The target is L antigen family member 3: MAATDGERNLDTGQLEFSLDVPFPSPRDASIALRSLSPDREPRRSGISKHLALSGSTLTAKWSADEARILRVSVNSFLDHLTLVMETMEMFGLPETP

The starting minibinder is: SRELRRLIEEVRRIGEELVEEIEEGDYTPAEVSELAELVVRTAEEANRAMERAGIRPFRVSMRMGGLTKGQKEMVKEMARGIFNFLVRLVASQ

A model of the two together, with the target as the first chain:
Amino acid sequence: MAATDGERNLDTGQLEFSLDVPFPSPRDASIALRSLSPDREPRRSGISKHLALSGSTLTAKWSADEARILRVSVNSFLDHLTLVMETMEMFGLPETP
Amino acid sequence: SRELRRLIEEVRRIGEELVEEIEEGDYTPAEVSELAELVVRTAEEANRAMERAGIRPFRVSMRMGGLTKGQKEMVKEMARGIFNFLVRLVASQ
Repeated sequence: MAATDGERNLDTGQLEFSLDVPFPSPRDASIALRSLSPDREPRRSGISKHLALSGSTLTAKWSADEARILRVSVNSFLDHLTLVMETMEMFGLPETP
Repeated sequence: SRELRRLIEEVRRIGEELVEEIEEGDYTPAEVSELAELVVRTAEEANRAMERAGIRPFRVSMRMGGLTKGQKEMVKEMARGIFNFLVRLVASQ
């Protein structure tokens, strides 16, 4: 039973982080999810990332064994999210002429 | 616009003050979860300013289990990332 003692049994040492990102509509949230979903890098790196929709809100949750990997993954996600939101023109204050 | 520029500066200042407070504070390992709450409350302050300007709030939730010295540094760097994102969000208006 050595497999359960090693890398997978780290509840007390595992780091968690979560973001809730609101969108104007469930459709916009769905579009954002599709743009952000392709992700291959966390493979045996001790990190998992899950994206899910709740109505018009995109939820992103991470669990990671190491702070450095969590930080890199979250920062990469925020960079992508910025691009997606700019593309969808969700950064909207009415302009003052 | 001037109003938008002022909002950008306000959000940036809020974030810089938070990062400074985390960096300069002496925190026991037991207090690190309080840092996560501080980040969340500070983000809510920025969100309220953004909401007054018509920008949709961006919610953050942060939970830390098992406290170590390294988690303070991670909380600080996550706070920096979050506020850099908020500044970019406002600036892209």

All structures and changes in binding described here are computed predictions, not measurements.

## Trial 1: M74R

M74R, in the binder's third helix, makes predicted binding much weaker. Met74 rests against the target's Ala67, whereas the arginine variant cannot be placed reliably. One possible cause is charge repulsion, since the target carries Arg68 and Arg71 on the same stretch of helix. The starting design remains the current lead.

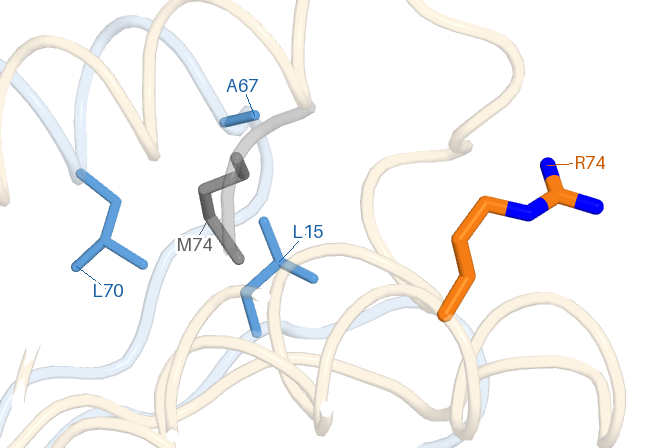
M74R overlaid on the earlier pose, with the old side chain gray, the new one orange, and target Leu15, Ala67 and Leu70 blue. The close-ups each come from a single predicted structure, whose polar contacts are dashed; only those that persist from model to model count as bonds in the text.

## Trial 2: P57G

The loop edit P57G leaves the modelled interaction about the same and is not kept. Proline and glycine both only graze the target's Pro22, so removing the ring gives up little contact.

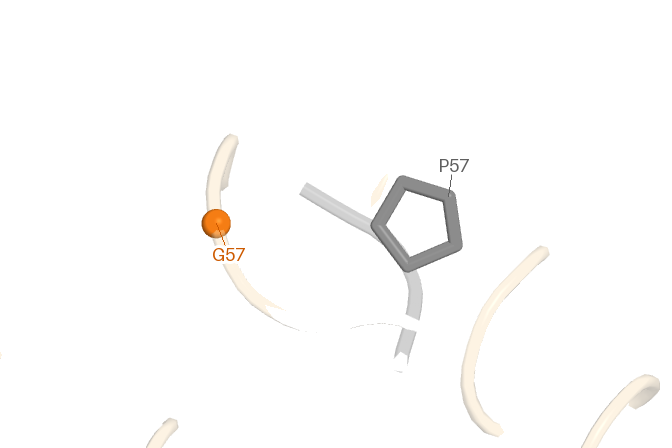
P57G, with the old binder overlaid on the new pose and no target residue close enough to draw.

## Trial 3: F85Y

F85Y, in the third helix, is expected to hurt binding and is dropped. Phe85 sits against a nonpolar patch formed by target Leu78, Leu81 and Met85. Tyrosine adds a hydroxyl that may be costly to bury there, though the variant's pose is too uncertain to confirm this.

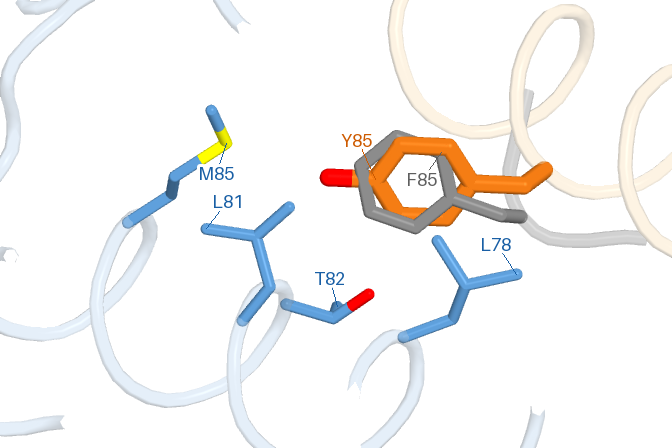
F85Y beside target Leu78, Leu81, Thr82 and Met85.

## Trial 4: S92R

With S92R, near the end of the third helix, predicted binding hardly moves. Ser92 has no consistent partner, while arginine forms a salt bridge with target Glu86. Exposed charge pairs often gain little because water competes for both partners, which may apply here. Serine stays.

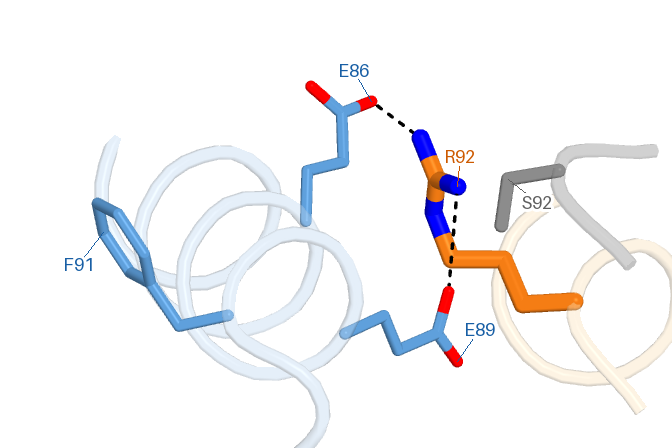
S92R near target Glu86, Glu89 and Phe91.

## Trial 5: R59L

R59L, in the binder's strand, is predicted to make little difference. Arg59 makes a backbone hydrogen bond with target Asp20, which leucine only brushes. The pairing slides by two residues: binder Ser61 moves from target Ser18 to Asp20, and binder Arg63 takes over Ser18. The new bonds may offset the old ones. The edit is set aside.

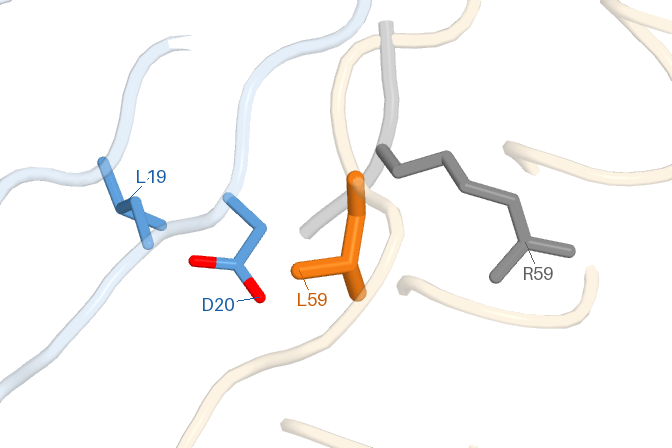
R59L next to target Leu19 and Asp20.

## Trial 6: G65P

With G65P, in the loop after the strand, the modelled interaction gets much stronger. Glycine skims target Thr12 and Gln14, while proline settles against Thr12, and binder Glu77 loses contact with target Arg71. These small shifts hardly explain so large a gain, but replacing a flexible glycine may steady the loop. This variant becomes the current lead.

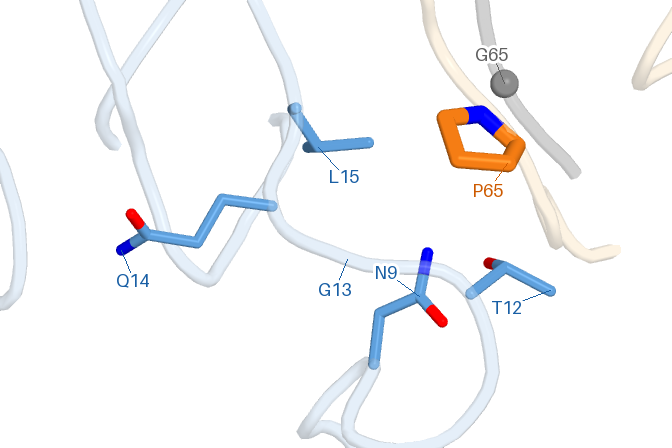
G65P with target Asn9, Thr12, Gly13, Gln14 and Leu15.

## Trial 7: M74A+L89Y

M74A+L89Y, both in the third helix, is predicted to strengthen binding. Ala74 keeps methionine's contacts with target Ala67 and Arg71 but gives up Arg68. Tyr89 lies against target Met85, which leucine scarcely reached. Elsewhere, binder Phe58, Met64 and Glu77 pick up target Leu81, Ala67 and Arg71, respectively.

The larger ring may cover more surface, or the smaller alanine may let its neighbors settle closer. Neither edit can be credited alone, and both carry forward.

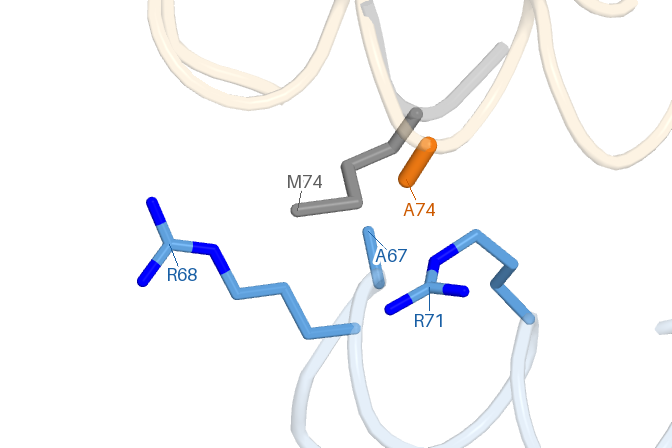
M74A beside target Ala67, Arg68 and Arg71.

## Trial 8: A74W+M78S

Predicted binding is far weaker with A74W+M78S, in the same helix, and the pair is rejected. Met78 nestles among target Phe17, Leu70, Arg71 and Val74, where serine makes no lasting contact. Trp74 retains alanine's partners, adding target Leu70 and a hydrogen bond to the Ala67 backbone, but binder Met64 and Gln71 lose Ala67.

Emptying a largely hydrophobic site between the target's strand and helix is a plausible cause, although crowding by tryptophan could contribute.

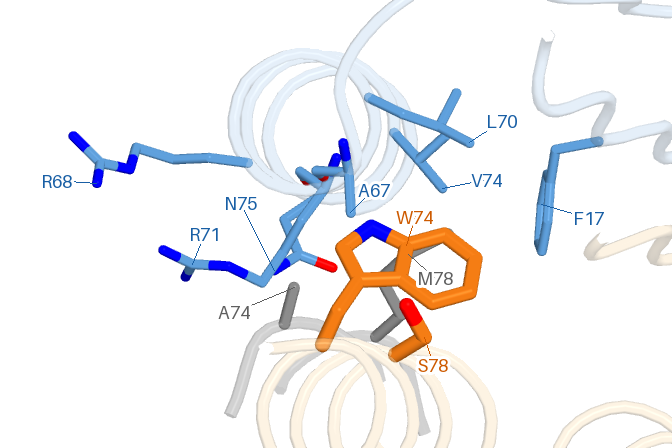
A74W+M78S among target residues including Phe17, Ala67, Leu70, Arg71 and Val74.

## Trial 9: Q71L+Y89F

Q71L+Y89F, also in the third helix, is expected to neither help nor hurt. Gln71 leans on target Ala67, which leucine touches only lightly. Phe89 holds target Met85 as tyrosine does, suggesting that the hydroxyl is dispensable. Neither edit is kept.

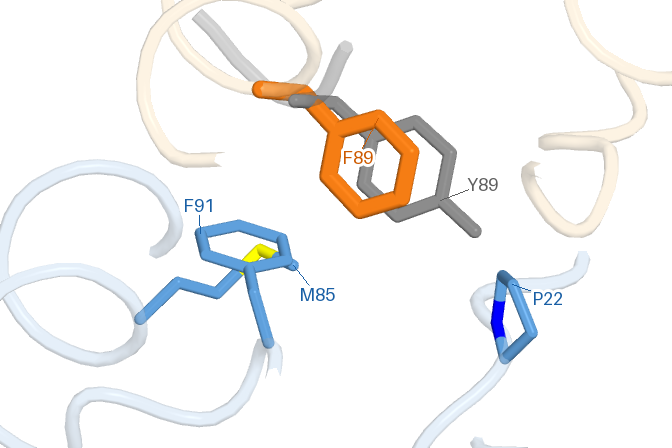
Y89F with target Pro22, Met85 and Phe91.

## Trial 10: F58V

F58V, in the loop before the strand, is expected to help binding and joins the current lead. Phe58 touches target Leu19, Val21 and Leu81, while valine keeps only Leu19. Meanwhile, binder Phe85 gains target Val21 and loses Thr82. A smaller side chain may let that neighboring ring fit better into the shared nonpolar patch.

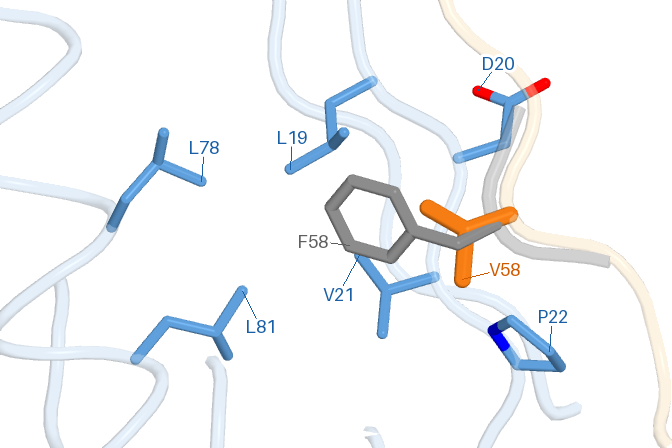
F58V near target residues including Leu19, Val21 and Leu81.

## Trial 11: R2E+F85L

R2E+F85L leaves predicted binding essentially unchanged and is not adopted. Binder position 2, in the first helix, has no stable target contact either way. Leu85 keeps phenylalanine's hold on target Leu78, Leu81 and Met85, trading Val21 for Leu19. Alongside the tyrosine result, this suggests that being nonpolar matters more here than being aromatic.

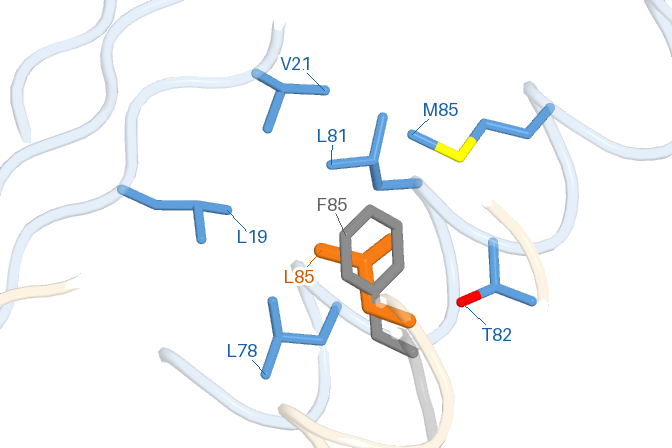
F85L among target Leu19, Val21, Leu78, Leu81, Thr82 and Met85.

## Trial 12: R56V+A74W

The modelled interaction holds steady with R56V+A74W, so the current lead stands. In the loop, Val56 still meets target Pro22 but lacks arginine's hydrogen bond to the Phe23 backbone. Trp74 adds target Arg68 to alanine's Ala67 and Arg71.

The two effects could cancel. Still, tryptophan appears tolerable with binder Met78 intact, which makes M78S the likelier source of the loss in trial 8.

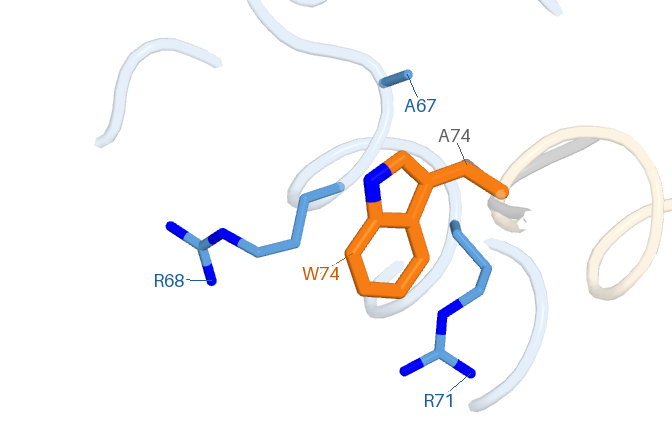
A74W against target Ala67, Arg68 and Arg71.

## Trial 13: D26E+A53L

D26E+A53L has no clear effect on predicted binding and is left out. Binder position 26 lies in a loop and position 53 in the second helix, and neither consistently engages the target before or after.

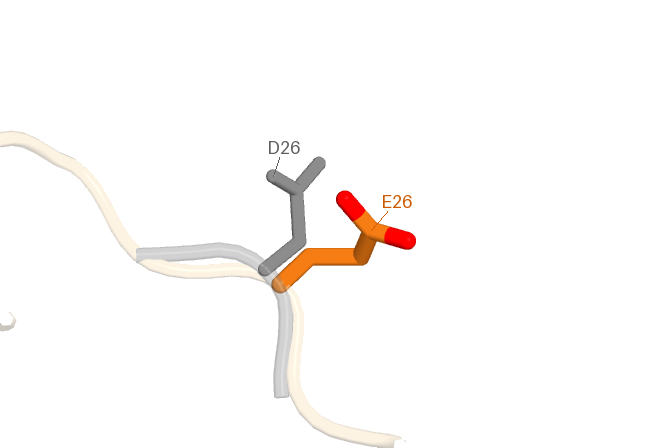
D26E, with no target residue near enough to show.

## Trial 14: V60L

V60L, in the strand, is predicted to be neutral. Valine contacts target Phe17, and the longer leucine reaches Leu19 as well, while binder Leu67 loses target Leu15. Either aliphatic side chain seems to suit this hydrophobic face of the target's strand. Valine is retained.

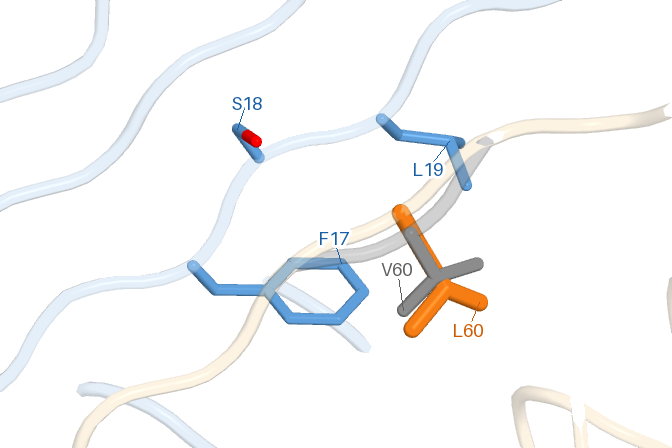
V60L alongside target Phe17, Ser18 and Leu19.

## Trial 15: P65F

After the loop edit P65F, predicted binding is much as before. In the current lead, Pro65 only skirts target Gly13, Gln14 and Leu15. Phenylalanine rests on Gln14 and makes a backbone hydrogen bond with it, but binder Met64 and Leu67 lose contacts. The earlier gain may therefore owe more to replacing glycine than to anything unique about proline. Pro65 stays.

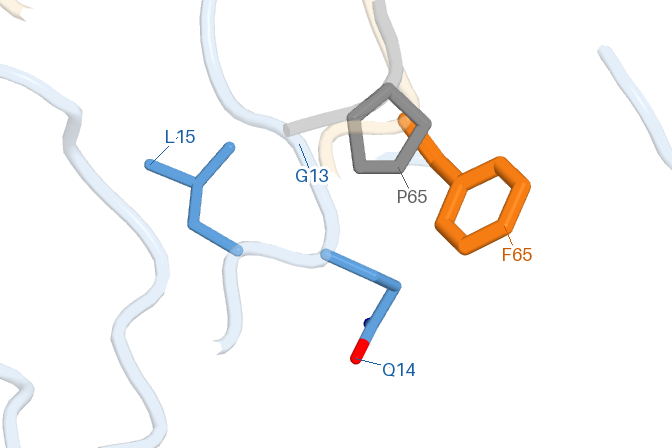
P65F by target Gly13, Gln14 and Leu15.

## Trial 16: L67Y+M78Y

The modelled interaction gets weaker with L67Y+M78Y, and both edits are discarded. In the loop, Leu67 touches target Leu15, while tyrosine finds no regular partner. Tyr78 hydrogen bonds to the backbone of target Ala67 and Arg71, yet loses methionine's contact with Phe17. Binder Met64 and Ala74 also shed contacts. A rigid ring may fit this site less well than flexible methionine, though either edit could be responsible.

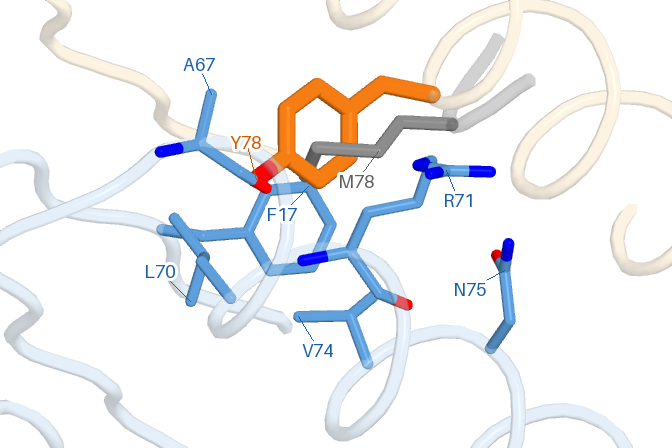
M78Y among target Phe17, Ala67, Leu70, Arg71, Val74 and Asn75.

## Trial 17: S92R

S92R, now made on the current lead, again brings no real change in predicted binding. Ser92 here touches target Met85, and arginine exchanges that for salt bridges with Glu86 and Glu89. Pairing with this acidic patch seems to offer little net benefit, and the edit is not kept.

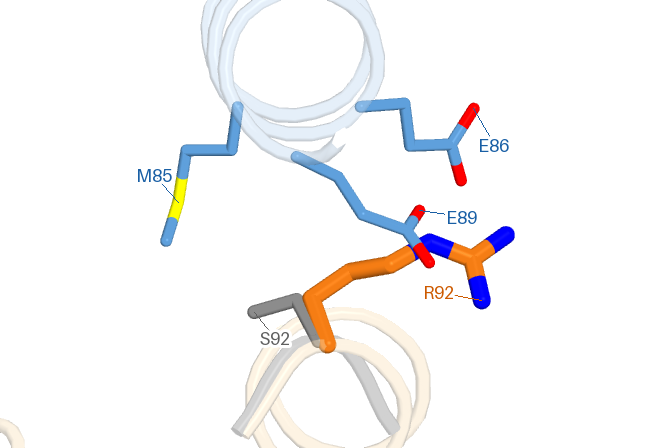
S92R with target Met85, Glu86 and Glu89.

## What this target wants

The best design overall combines F58V+G65P+M74A+L89Y, and its predicted binding is much stronger than the starting design's, with a confidently modelled interface.

Its sequence is: SRELRRLIEEVRRIGEELVEEIEEGDYTPAEVSELAELVVRTAEEANRAMERAGIRPVRVSMRMPGLTKGQKEAVKEMARGIFNFLVRYVASQ

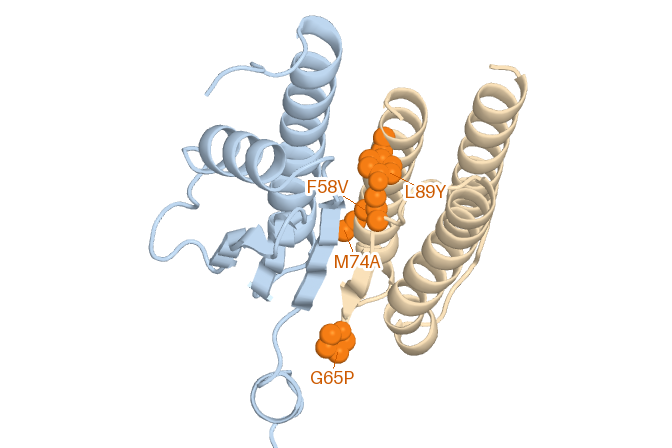
The final complex, with the target pale blue, the binder pale orange, and side chains that differ from the start as orange spheres.

The predictions favor a binder that pairs a strand with the target's strand and lays a helix over the adjoining hydrophobic surface. Binder Arg59, Ser61 and Arg63 make backbone hydrogen bonds with target Asp20, Ser18 and Glu16, while nonpolar binder residues Val60, Met62, Met78 and Ile82 gather around target Phe17.

On the binder's helix, they favor methionine at 78 and phenylalanine or leucine at 85, facing target Leu78, Leu81 and Met85. Alanine at 74 paired with an aromatic ring at 89 also does well. In the binder's loops, they favor a compact valine at 58 and proline or phenylalanine over glycine at 65.

The predictions argue against arginine at 74 and tyrosine at 85, and probably against serine or tyrosine at 78, though those appear only in paired edits. Extra salt bridges from position 92 are expected to add little.